# Designing a minibinder against a CheW-like domain from Deferribacter

A surface that mixes greasy side chains with charged residues and exposed backbone poses a double problem: a binder has to cover the nonpolar parts without stranding the polar groups it takes from water. The site here, on a CheW-like domain-containing protein from Deferribacter, was such a surface. All structures and binding effects below were computed, and none was measured.

Target sequence: MKALMFKVADVLFLVDLKDLLHVSLYEEYDPKEDIKILDLSNFLEGTVNKKYILFITDDKKYVGVISDEIYDILEYNEYKSFEKDERKLNFLKGVVDYNNSLLYLIDAEKLIEVAYEKDHVN

Starting binder, 69 residues: MKESKAIYEYRAKRKGKTVFAPSMKVFSEEEQEEFEKKLEYLFENGTDEELKQYLYEQKIKSIERLLNQ

The starting binder was modelled with its two strands near target L21, H22, F55 and Y62, and its second helix along target L17, V23, I70 and I73. Each variant made swaps in the running best, initially this starting design.

## 1. K59E and S62P

For K59E with S62P, the computed result was weaker binding. In the second helix, binder K59 had hydrogen-bonded to the backbone of target L17 and L20, while binder S62 had grazed target H22. The variant could not be placed reliably. Glutamate cannot donate those bonds and proline disrupts helices, so either was a plausible cause.

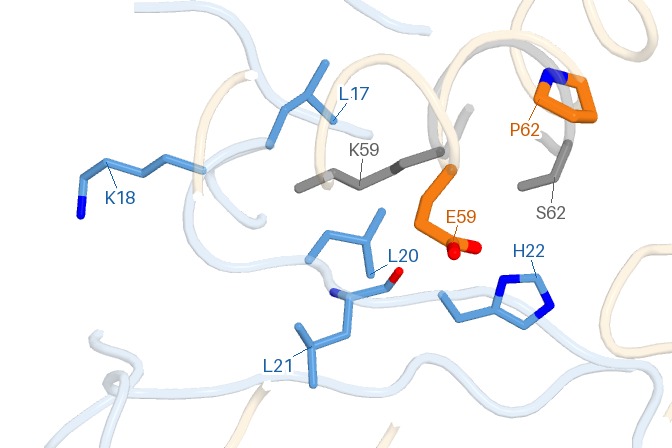
K59E and S62P near target L17, L20 and H22, with old side chains gray, new ones orange and target residues blue. Dashes in these pictures mark polar contacts in a single prediction; the text counts only contacts that most of the models share.

## 2. P22S and Q69V

With P22S and Q69V, the binder's predicted hold loosened. Binder P22, in the second strand, had rested against target H22, and terminal Q69 had only brushed target L25. No trustworthy pose emerged, although losing proline's rigid ring may have mattered. The starting design remained the running best.

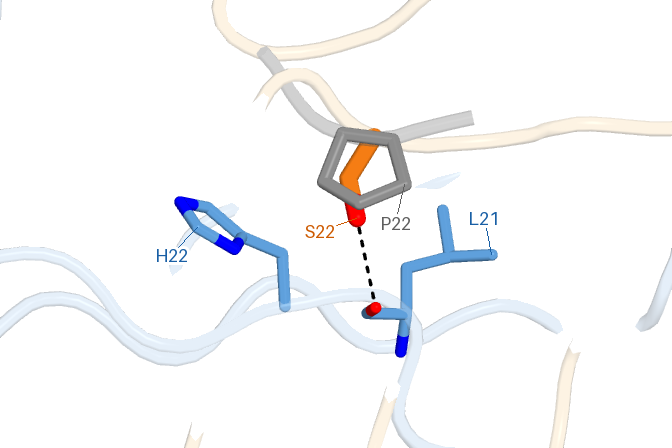
P22S beside target L21 and H22.

## 3. S23N and K37R

When the binder took on S23N and K37R, predicted binding improved, and both swaps were kept. Binder S23, in a loop, had made no lasting contact. Asparagine lay against target H22, hydrogen-bonding to it through backbone, and also bonded to the backbone of target V23. Binder position 37 stayed off the target, so the new polar contacts were the likelier explanation, though some strand packing was lost.

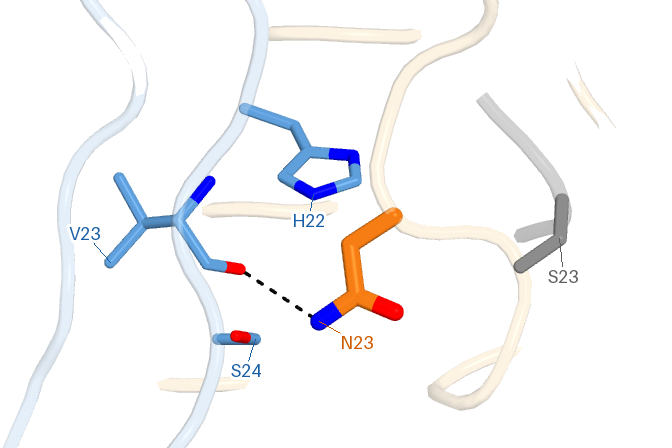
S23N near target H22, V23 and S24, with the old binder laid onto the new pose.

## 4. E9L and L67F

E9L and L67F sent predicted binding down against the running best. In the binder's first strand, leucine reached target H22, F55 and Y62, where glutamate had held no steady contact. In its second helix, F67 kept leucine's contacts with target I70 and Y71 and added D72. More contact was not enough, and the pair was dropped.

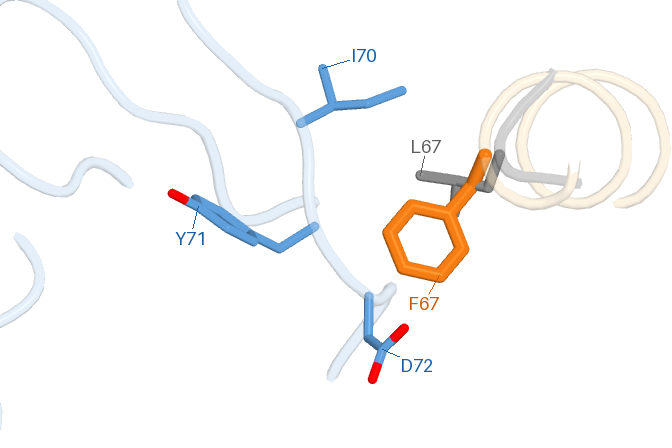
L67F beside target I70, Y71 and D72.

## 5. A21V and L67I

Tighter binding was computed for A21V with L67I, making this the running best. Binder A21 had skimmed target L21 and H22, whereas V21 formed a backbone hydrogen bond to H22. Binder I67 still met target I70 and Y71, and binder I63 gained contact with target L4. Valine suits strands and isoleucine may have fitted more snugly, but their effects were not separated.

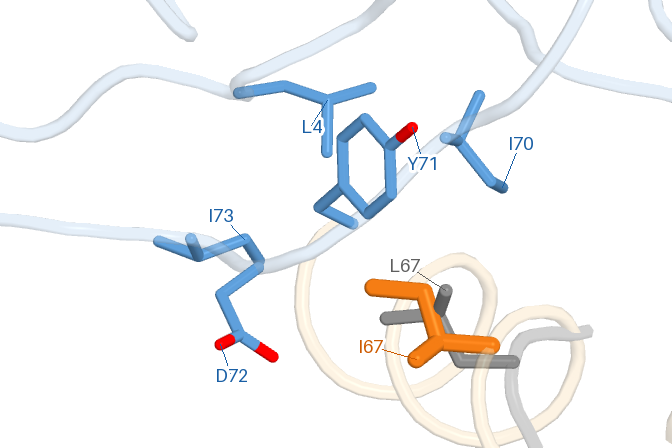
L67I near target L4, I70, Y71 and I73.

## 6. F20S and I67F

With F20S and I67F, the modelled hold loosened sharply. Binder F20 had covered target L21 and Y62 from the second strand, and binder I67 had met target I70 and Y71. The new complex was too uncertain to interpret. Serine removed a broad nonpolar face, while phenylalanine may have been too bulky at 67.

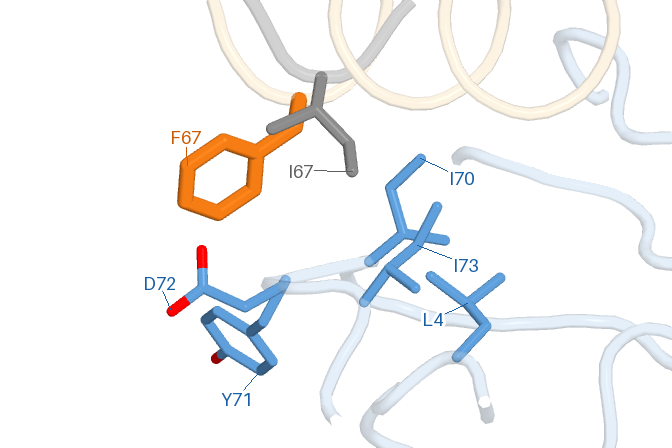
I67F near target I70, Y71 and D72.

## 7. K59M and I63Y

K59M and I63Y brought a large predicted loss of binding. Binder M59 touched target L20 and L21 but lacked lysine's bonds to the target backbone. Binder Y63 kept isoleucine's contacts with target L4, V23 and I73, added I70 and bonded to the backbone of Y71. The pose shifted, and binder I7 left target F55. The lost anchor or the larger ring could have been responsible.

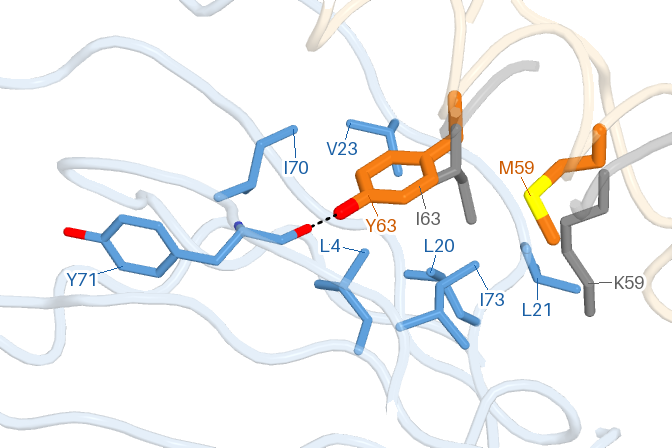
I63Y and K59M among target L4, L20, L21, V23, Y71 and I73.

## 8. S4N and A6I

S4N and A6I raised predicted binding and were carried forward. Neither binder loop position had held a steady contact in the running best. Now N4 grazed target E33, while I6 nestled against target E28, Y29 and F55 and made a backbone hydrogen bond to E33. The larger nonpolar side chain probably secured the loop, although binder V21 and N23 lost their bonds to target H22.

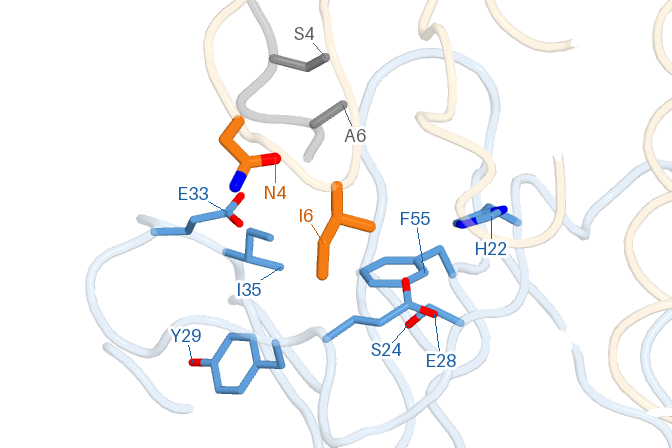
A6I and S4N near target E28, Y29, E33 and F55, with the old binder laid onto the new pose.

## 9. P22R and K25E

Much weaker binding was computed for P22R with K25E. Binder P22 had lain on target H22, and binder K25, in a loop, on target E28. No dependable pose was found. Glutamate may have been repelled by E28, and the proline ring was again missing.

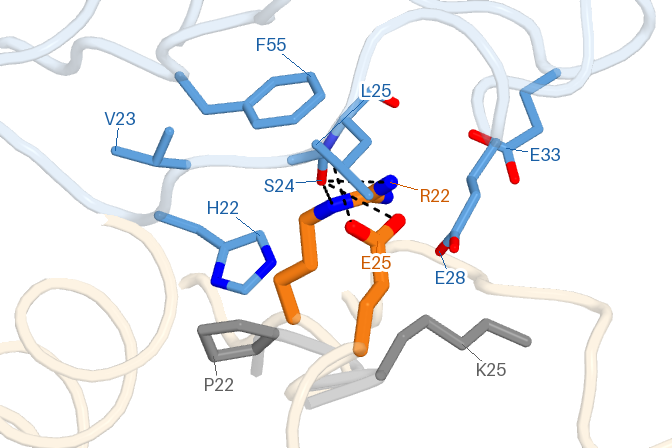
P22R and K25E near target H22, E28 and E33.

## 10. I6A and V21A

With I6A and V21A, both reversions, the predicted hold weakened. Binder A6 still touched target Y29 and F55 but lost E28 and the bond to E33. Binder A6, A21 and N23 all hydrogen-bonded to target H22, without making up the difference. This fitted a benefit from isoleucine at 6, though valine had been removed too.

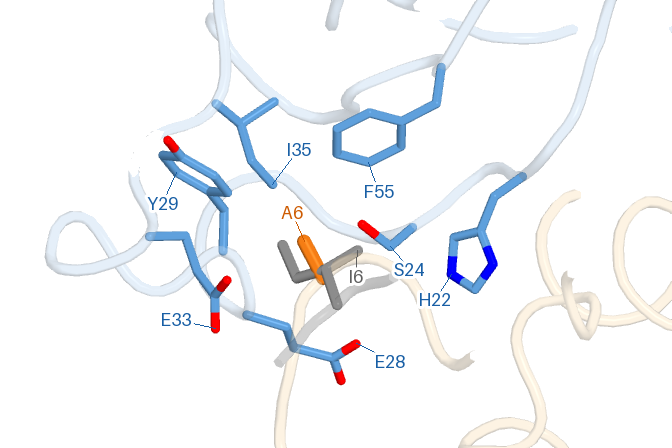
I6A near target E28, Y29, E33 and F55.

## 11. S62Q and I67Y

Taking on S62Q and I67Y cost the binder heavily in predicted binding. Where serine had grazed target H22, binder Q62 hydrogen-bonded to it and to the backbone of V23. Binder Y67, however, left target I70 for Y71 and D72. Every aromatic tried at 67 had accompanied a loss, suggesting that this spot preferred an aliphatic side chain.

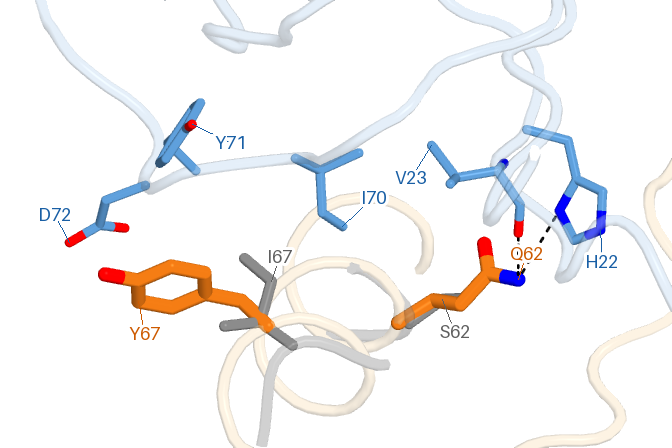
I67Y and S62Q near target H22, V23, I70, Y71 and D72.

## 12. I6R and M24A

I6R and M24A put predicted binding far below the running best. Binder R6 kept none of isoleucine's contacts, despite the acidic target E28 and E33 nearby. Binder A24, in a loop, lost methionine's contact with target H22, and binder I7 came away from target L21 and Y62. Nonpolar packing apparently mattered more here than an opposite charge.

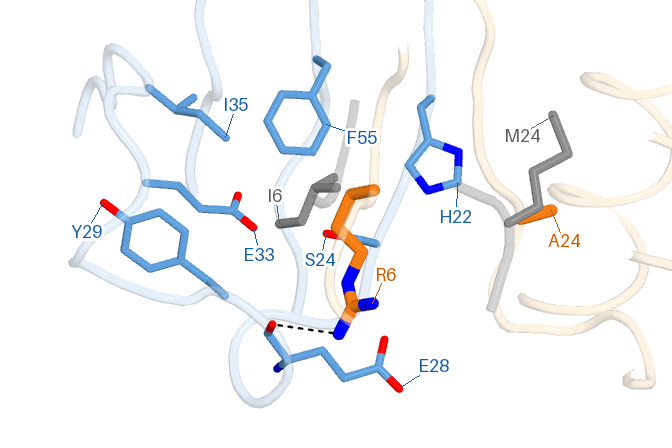
I6R and M24A near target H22, E28, E33 and F55.

## 13. K5A and F20M

The calculation for K5A with F20M gave weaker binding. Binder K5 had leaned on target E33 from its loop, and alanine hardly reached it. Binder M20 retained target L21 and Y62 but lost phenylalanine's contacts with K60 and K61. Losing either the charge or the flat ring could have explained the decline.

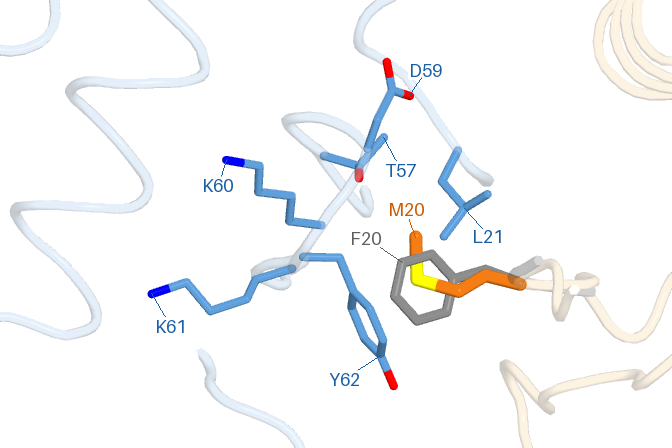
F20M near target L21, K60, K61 and Y62.

## 14. P22L and Y56A

With P22L and Y56A, the expected hold slackened greatly. Binder P22 had touched target H22, and binder Y56, in the second helix, had covered target L17. The variant had no credible pose. That had happened with every replacement of P22, hinting at a structural role, though each came with another swap.

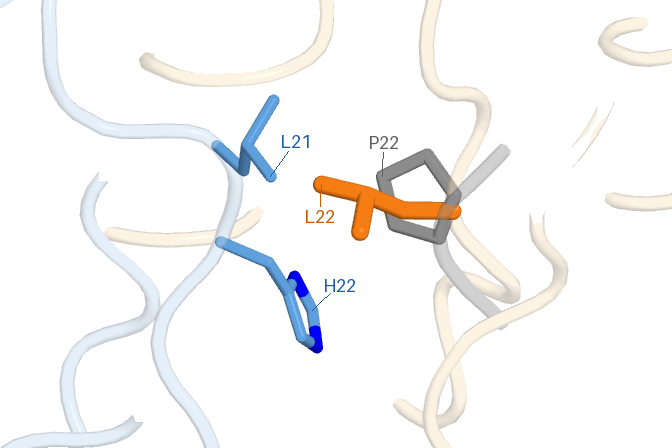
P22L beside target L21 and H22.

## 15. L39A

When the binder took on L39A alone, predicted binding improved greatly, giving a new running best. This position in the first helix had no steady target contact before or after. Elsewhere, binder I6 traded target Y29 for S24, binder P22 gained target L21, binder I67 regained target Y71, and binder I60 lost target I73. These small shifts did not explain the gain, which may have come from repacking within the binder.

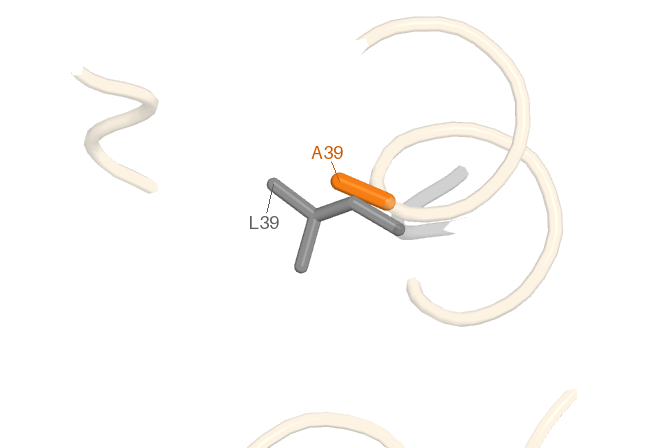
L39A, with no target residue close enough to be drawn.

## 16. N23F and I60R

N23F and I60R drove predicted binding far down. Binder position 23 only skirted target H22 with either side chain. In the second helix, binder R60 kept isoleucine's contact with target L17 but also pressed against target K2. Repulsion between the positive charges was a plausible contributor.

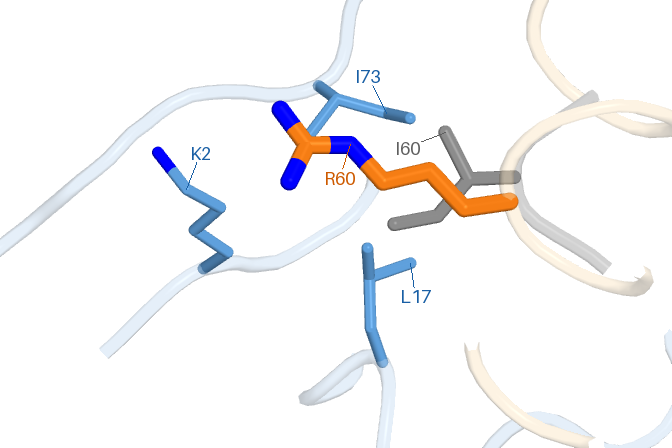
I60R near target K2, L17 and I73.

## 17. K59V and I63M

Far weaker binding was computed for K59V with I63M. Binder K59 had bonded to the backbone of target L17 and L20, and binder I63 had sat against target V23 and I73. The pose was left unresolved. Like the earlier replacements for K59, valine lacked a side-chain hydrogen-bond donor, though methionine at 63 may also have contributed.

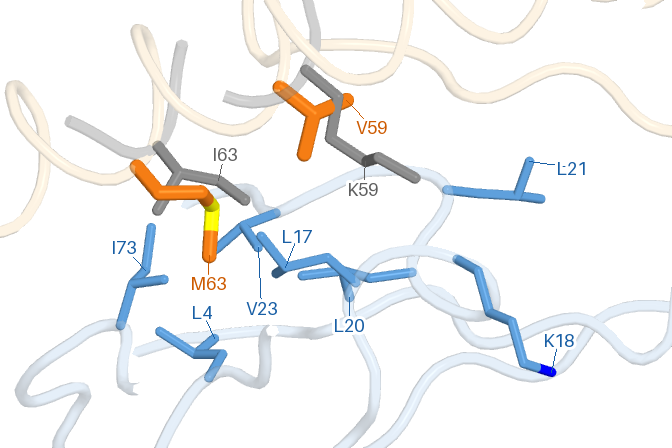
I63M and K59V near target L17, L20, V23 and I73.

## 18. N23F and Y56F

With N23F and Y56F, the predicted hold loosened markedly. Binder F23 scarcely met target H22, like asparagine before it, and binder F56 covered target L17 as tyrosine had. Binder I6 lost target S24, as in the other N23F variant. That cast suspicion on F23, but the contacts did not account for so large a loss.

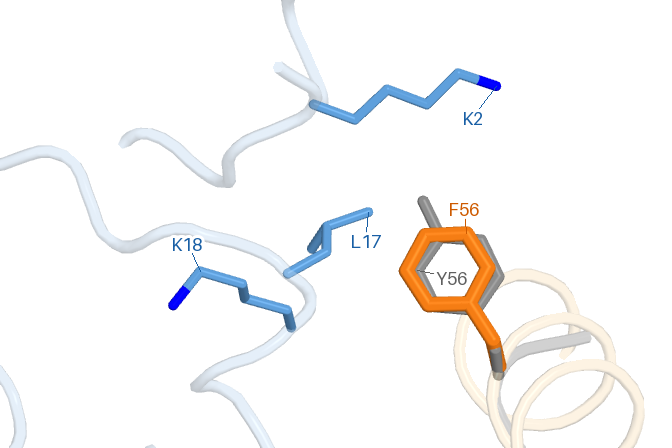
Y56F near target K2, L17 and K18.

## What the predictions favored

The overall best was variant 15, which carried S4N, A6I, A21V, S23N, K37R, L39A and L67I. Its modelled interface was confident, and its predicted binding was far better than that of the start.

Final binder: MKENKIIYEYRAKRKGKTVFVPNMKVFSEEEQEEFERKAEYLFENGTDEELKQYLYEQKIKSIERLINQ

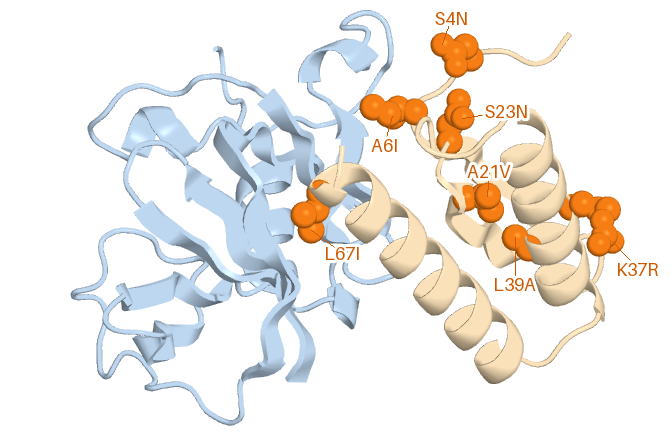
The final complex, with the target pale blue, the binder pale orange and side chains that differ from the start as orange spheres.

The predictions favored nonpolar packing held in place by hydrogen bonds to the target backbone. Around the binder's strands, that meant isoleucine at 6 and 7 against target F55, phenylalanine at 20 over target L21 and Y62, and proline at 22 against target H22. Along its second helix, they favored lysine at 59 for the backbone of target L17 and L20, Y56 and I60 over target L17, and aliphatic side chains at 63, 66 and 67 against the patch formed by target V23, I70 and I73. Away from the interface, alanine was preferred to leucine at binder 39, the only swap tested alone.

The predictions argued against aromatics at binder 23, 63 and 67, against arginine at 6, against replacing binder P22 or K59, and against like charges beside target K2 or E28. Because these lessons came from paired swaps, each remained an inference.